# Fitting an antibody to a UspA family protein

The surface to be covered is a patch of helix, loop and strand on a nucleotide-binding universal stress protein of the UspA family, from Pseudomonadota. The binder is an antibody Fv. Every structure and outcome here is computed, and none comes from an assay.

Target: MYNKILIASALNQGFSDRALAAAKLLVSENGKIIVAHVIEPVNNVVQSFVSKDVESKAYEKIKDLMAERCHDEAVESEILHGQAGREISKYANKIEADCIIIGSHKPGLEDFFLGSTSARVVRYSKCSVHVLR

Starting binder: VH: DVQLQESGPSLVKPSQTLSLTCSVTGDSVTSRGWSWIRKFPGNRLEYMGYVAFDGNTYYNPSLKSRISITRDTSKNQYYLDLNSVTTEDTATYYCANKFLSYWGQGTLVTVSA VL: DIVLTQSPATLSVTPGNSVSLSCRASQSVSNYLHWYQQKSHESPRLLIKYASKLMSGIPSRFSGSGSGTDFTLSINSVETEDFGMYFCQQSYGWNYTFGGGTKLEIK

Backbone model:
């Protein structure tokens, strides 16, 4: 079906499991699945009060969570930096993904409308976008 | 077809650094994750760690202070460095892809004075 | 660490008979359990991935079953080429672990 699927993950377990299950149904026999997480910058004022040690520990936790989400051999992970919607769309173009899987809202927040990240990905992506609720 | 080949010394002295190379053919060293595994005398297998698709490394906690895994995209190789070896590090060392479906032939490294 | 306990340590069998090898995990690994064969002087060979998926090129006399904590590798009608070591390996955590192995030998 698709040769390269990009999953935009906020690292919540429930979404990660459903997104991977969906990708496995949609991916071609020799296709690849890439799970990406975007680390967004903190504002400059907050940045000036964050120690390098705190940043390093936070990055290590993200590495561990990404590794724990990638159980299958067809699955790879990527950590990106920047504005989530923009970086997902740019990365999808860079790797020539033909499908993006993304959630409909921010993890841990129960709201009833499309989050800003998924709205941007749907709006600006050049490939198929599969939005999971 | 992915093929993996280990190379490096077969004898290393205690306290030195064990350094091994894995040459990858049939795939790019940056297209997926790559692992090192070792098999001790007595048939015990130990996963040592891997370098992920994105270049991040993950090391077995029992080795974390001594192990380094790196890669060189221009040579299509990745490397194992194990510092401060003892005779307990005598093993057959294998390179493999991250999910252990492709293995090298293995290279026996003996740590002896 | 997730501990994998294989039993028996050694299994003696006459060719033509069937055997089952056990692997038990110290916690649930879902279906992220894989089986390898290793003959003398060879690299490990992946037989079965995800508990029950037979790899291409592996004889159909091999099969796998189980999920969670209890897993079985079955060999119907053992052939002389099947003798060697068998290992299970979990990929539920990124820090993979292996079982201690079962030696399958001729009776």

Numbering runs sequentially along each chain. H: and L: mark the binder's heavy and light chains, and unprefixed residues are the target's. Each candidate is compared with the baseline, the best design so far.

## Candidate 1

Problem: H:N56M in CDR-H2: keep or toss, binding-wise?

Solution: Toss; predicted binding worsens. A greasy side chain replaces a polar amide, but neither version docks convincingly, so no contact explains the decline.

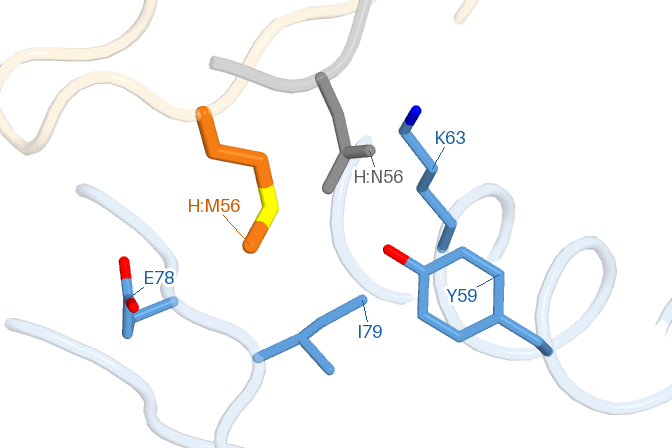
H:N56M near Tyr59, Lys63 and Glu78, with the old side chain gray, the new one orange and target residues blue. Only one of the repeated predictions is pictured each time, with dashes for its possible hydrogen bonds; the description keeps to bonds found in a majority of the models.

## Candidate 2

Problem: If H:A52G/H:K98R/L:G93K were made, would binding suffer?

Solution: No, predicted binding actually improves, and this becomes the baseline. A credible pose emerges, with H:Arg98 in CDR-H3 grazing Ala67 and Cys70, and L:Lys93 in CDR-L3 brushing Glu68. H:Gly52 in CDR-H2 makes no lasting contact. Added positive charge may suit this acidic patch, but the three mutations share the credit.

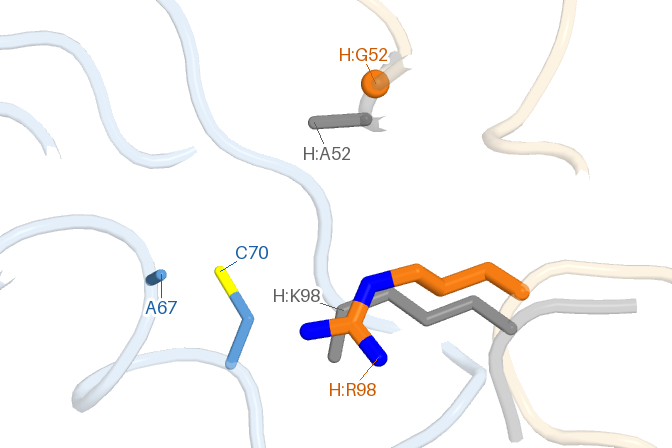
H:K98R and H:A52G, shown with Ala67 and Cys70.

## Candidate 3

Problem: True or false: L:Y92W in CDR-L3 would cost the binder some binding.

Solution: True, much predicted binding is lost. L:Tyr92 only skims His71, yet with tryptophan no reliable pose remains. The larger ring may not fit beside that loop.

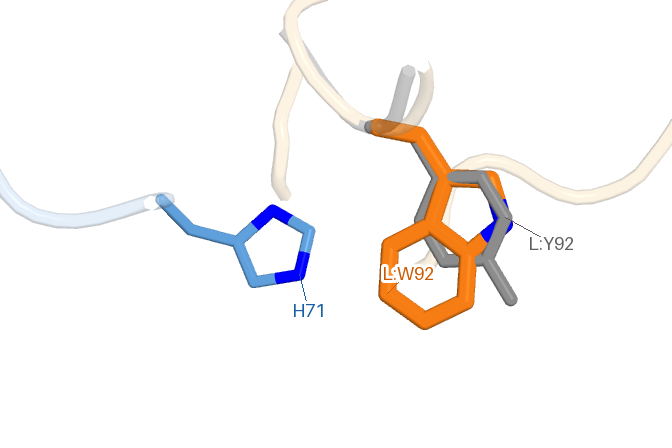
L:Y92W near His71, overlaid on the baseline pose.

## Candidate 4

Problem: Is H:Y58Q in CDR-H2 an upgrade or a downgrade?

Solution: A large predicted downgrade. H:Tyr58 rests against Lys63 and Ala67 on the helix, whereas the glutamine variant has no dependable placement. A flexible amide probably cannot replace tyrosine's fit there.

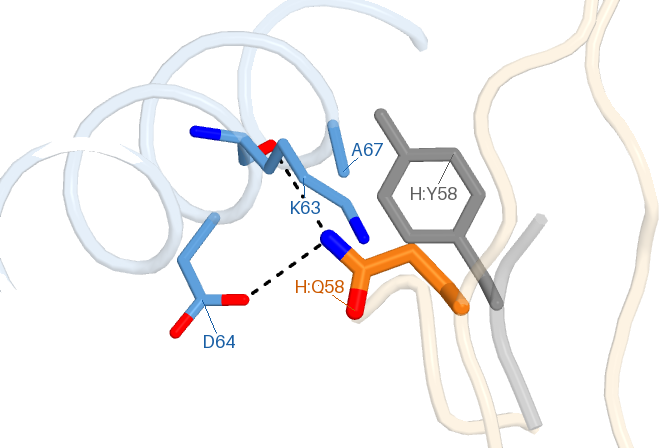
H:Y58Q beside Lys63, Asp64 and Ala67.

## Candidate 5

Problem: L:M55Q in CDR-L2: keep or toss?

Solution: Keep; computed binding improves, giving a new baseline. Neither side chain holds a contact with the target, but the L:Tyr92 backbone gains a hydrogen bond to His71. The effect seems indirect, perhaps a small shift in the loops.

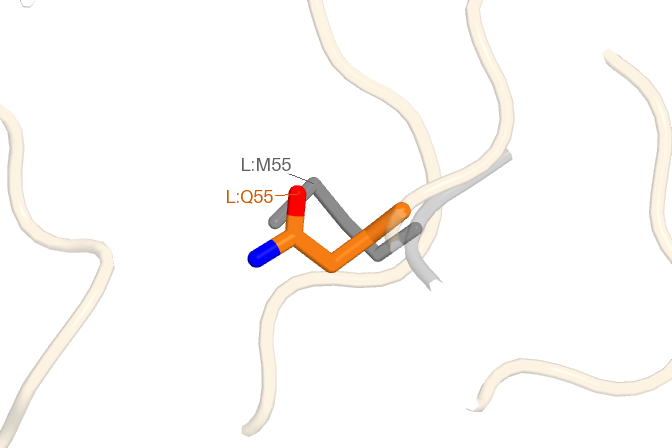
L:M55Q, with no target residue close enough to draw.

## Candidate 6

Problem: If L:K93G were made, would binding suffer?

Solution: Yes, predicted binding suffers badly. Restoring glycine removes a light touch on Glu68, and the pose becomes uncertain. Tested alone, L:Lys93 matters more than its contact suggests, perhaps by attracting the acid or by keeping the loop less floppy.

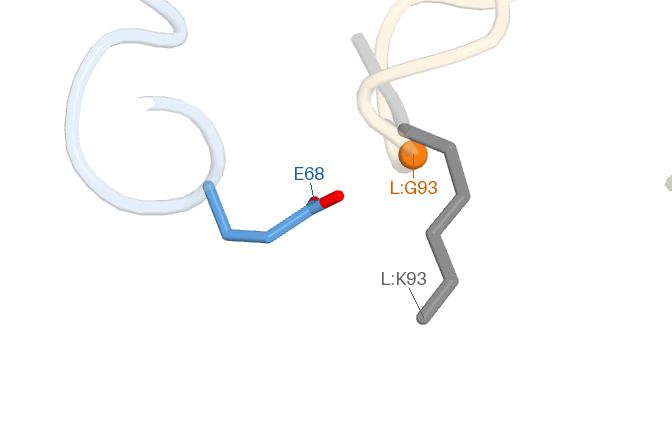
L:K93G near Glu68, overlaid on the baseline pose.

## Candidate 7

Problem: True or false: H:N56R/H:Y58M/H:R98Y would cost some binding.

Solution: True, and the predicted loss is large. In the baseline, H:Asn56 hydrogen-bonds to Tyr59 and joins H:Tyr58 against Lys63. H:Arg98 bonds to the Cys70 backbone and forms a salt bridge with Glu76, which tyrosine cannot do. The variant has no trustworthy pose, and the blame cannot be divided.

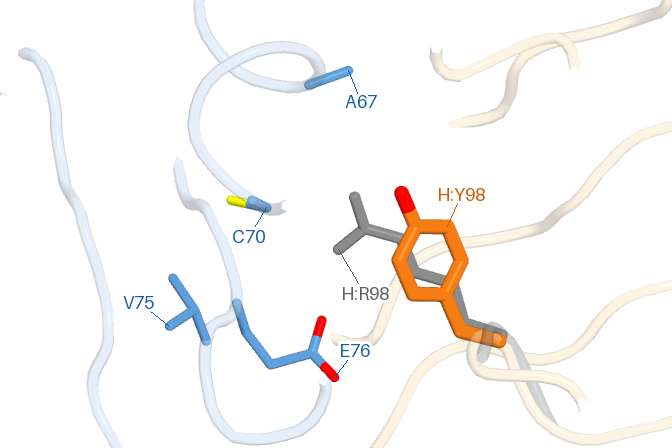
H:R98Y with Ala67, Cys70, Val75 and Glu76, overlaid on the baseline pose.

## Candidate 8

Problem: Is H:Y58F an upgrade or a downgrade?

Solution: A steep downgrade in the model. Phenylalanine keeps the ring that lies on Lys63 and Ala67, yet the docking becomes unreliable. Since glutamine also fares poorly, both ring and hydroxyl appear to matter, though the contacts reveal no role for the hydroxyl.

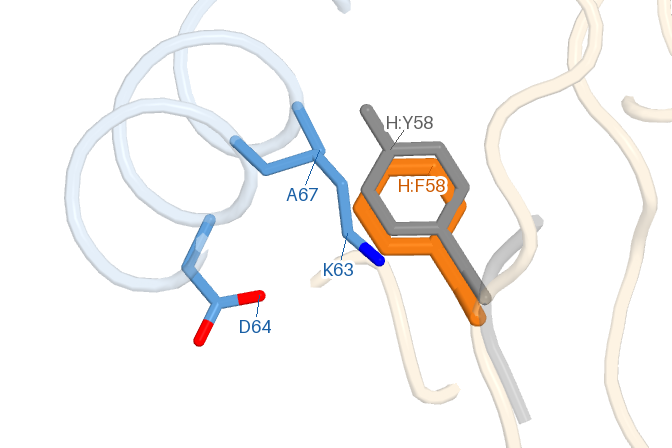
H:Y58F beside Lys63, Asp64 and Ala67.

## Candidate 9

Problem: H:S31I/H:N56K/L:K93N: keep or toss?

Solution: Toss; predicted binding worsens sharply, with no clear pose. In the baseline, H:Ser31 in CDR-H1 bonds through its backbone to Lys32, H:Asn56 meets Tyr59 and Lys63, and L:Lys93 borders Glu68. Placing lysine near Lys63 while withdrawing one from Glu68 looks unfavorable, but neither is isolated here.

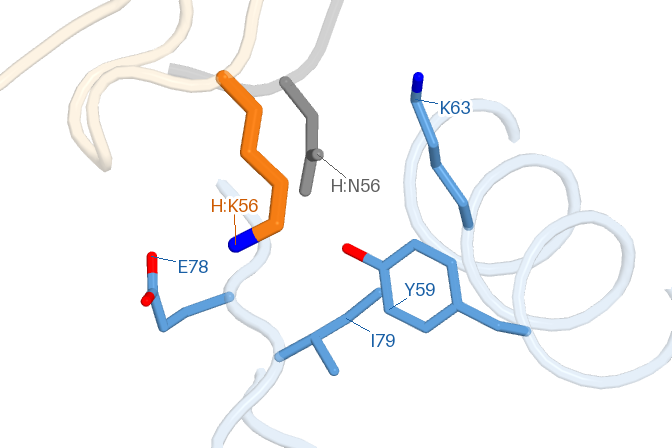
H:N56K among Tyr59, Lys63, Glu78 and Ile79.

## Candidate 10

Problem: If H:D54T were made in CDR-H2, would binding suffer?

Solution: No, predicted binding improves greatly, and this is the new baseline. H:Asp54 presses against Glu78, acid against acid. Neutral threonine instead nestles against Ile34 and Glu76, hydrogen-bonding to Glu76 through both backbone and side chain. Relief of repulsion, plus a methyl group for Ile34, likely lets the loop settle on the strand.

Neighboring H:Phe53 gains packing on Lys32 and Ala74 and a backbone bond to Glu76. In exchange, H:Asn56 leaves Tyr59 and Lys63, and L:Tyr50 loses its bond to the Glu73 backbone.

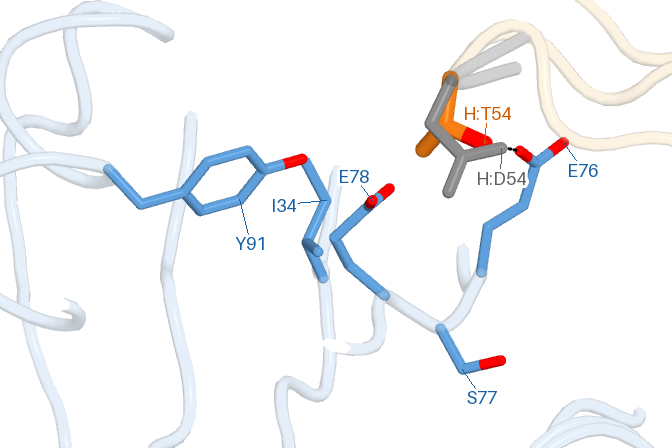
H:D54T near Ile34, Glu76 and Glu78, with the old binder overlaid on the new pose.

## Candidate 11

Problem: True or false: H:T54D/H:R98L/L:W94K would cost some binding.

Solution: True, the computed loss is severe, and no firm pose survives. The acid returns to H:54. Leucine cannot reproduce H:Arg98's salt bridge to Glu76 or its bonds to the Cys70 and Val75 backbones. L:Trp94 in CDR-L3, which bonds to Asp64 and covers Ala67, also goes. Any of these could contribute.

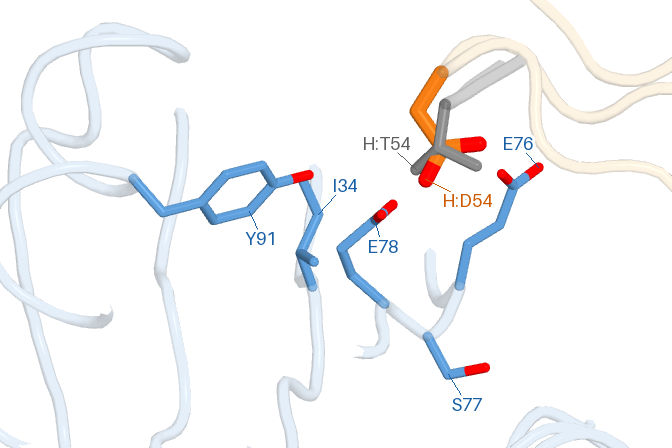
H:T54D near Ile34, Glu76 and Glu78, overlaid on the baseline pose.

## Candidate 12

Problem: Is H:G52R/H:T54N/L:W94Y an upgrade or a downgrade?

Solution: A major predicted downgrade, leaving the placement in doubt. H:Gly52 lies just against Glu76, so arginine may lack room despite its complementary charge. Asparagine lacks threonine's methyl for Ile34, and tyrosine may not match L:Trp94 on Asp64 and Ala67. Their separate effects are unknown.

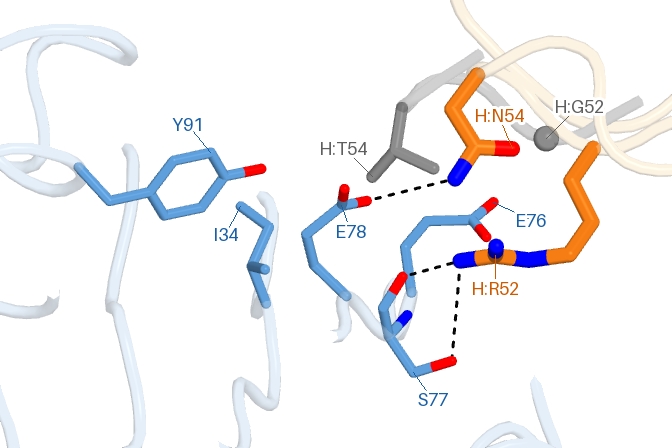
H:T54N and H:G52R near Ile34, Glu76 and Glu78.

## Candidate 13

Problem: H:G52A/H:N56D/H:R98K: keep or toss?

Solution: Toss; modelled binding is much worse, although the binder still docks. H:Asn56 bonds to Glu78 and the Ser77 backbone, whereas aspartate sets a like charge beside Glu78. H:Lys98 keeps the Glu76 salt bridge but loses arginine's two backbone partners.

H:Ala52 now presses on Glu76, while H:Phe53 and H:Thr54 lose their hydrogen bonds to it, so the added methyl may wedge the loop away. New packing of L:Trp94 on Asp64 does not compensate.

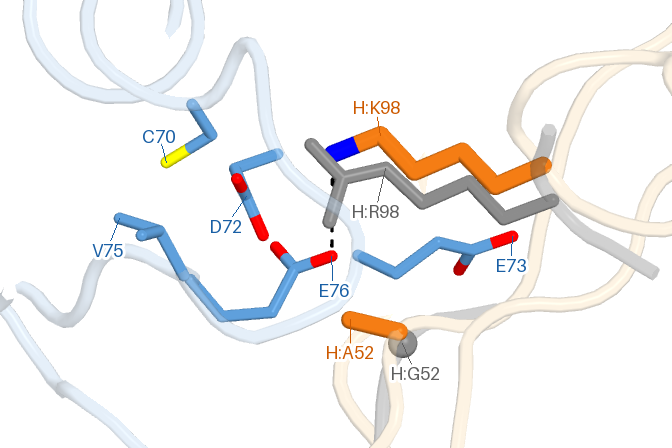
H:R98K and H:G52A with Cys70, Val75 and Glu76.

## Candidate 14

Problem: If H:S31I/H:G52A/H:T54D were made, would binding suffer?

Solution: Yes, predicted binding suffers heavily, and no convincing pose is found. Isoleucine adds bulk where H:Ser31 meets Lys32, alanine may crowd Glu76, and aspartate replaces threonine's strand contacts with an unwelcome charge. Only the H:54 exchange has been tested alone, and it could account for much of the loss.

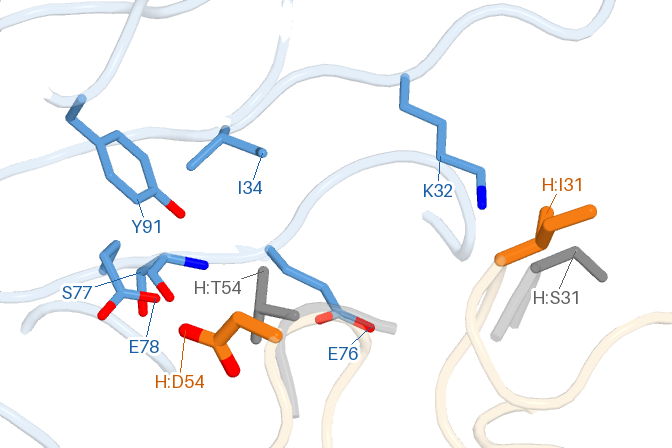
H:T54D and H:S31I with Lys32, Ile34, Glu76 and Glu78, overlaid on the baseline pose.

## What this target wants

The best design is candidate 10, carrying H:A52G/H:D54T/H:K98R/L:M55Q/L:G93K. Its predicted binding is far better than the start's, and its interface is modelled with confidence.

Final binder: VH: DVQLQESGPSLVKPSQTLSLTCSVTGDSVTSRGWSWIRKFPGNRLEYMGYVGFTGNTYYNPSLKSRISITRDTSKNQYYLDLNSVTTEDTATYYCANRFLSYWGQGTLVTVSA VL: DIVLTQSPATLSVTPGNSVSLSCRASQSVSNYLHWYQQKSHESPRLLIKYASKLQSGIPSRFSGSGSGTDFTLSINSVETEDFGMYFCQQSYKWNYTFGGGTKLEIK

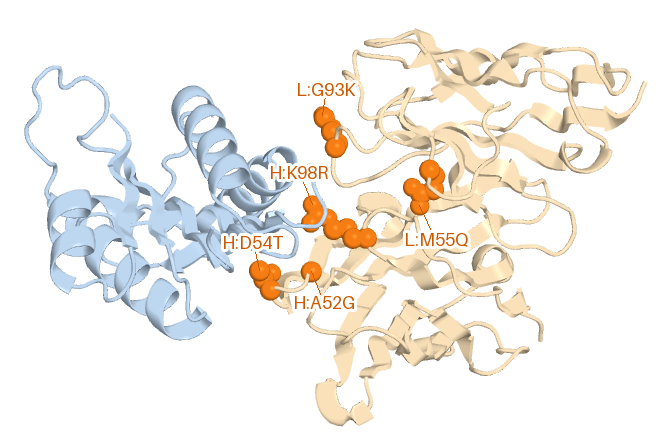
The final complex, with the target pale blue, the binder pale orange and side chains that differ from the start as orange spheres.

Along the strand, the predictions favor H:Phe53 and a small neutral threonine at H:54, both packing on Ile34 and bonding to Glu76. H:Arg98 also engages Glu76 and bonds to nearby backbone. Glycine at H:52 and asparagine at H:56 fit this arrangement, though that evidence comes mostly from combined mutations.

On the helix, they favor tyrosine at H:58, lysine at L:93 beside Glu68 and, less certainly, tryptophan at L:94. The target's loop is held by H:Phe99 and L:Tyr32 at His71, and by H:Arg32 and H:Asn97 at Glu73, all untested. Glutamine at L:55 appears to help indirectly.

The predictions argue against acids facing Glu78, extra bulk at H:52 or L:92, and even the modest swap to phenylalanine at H:58.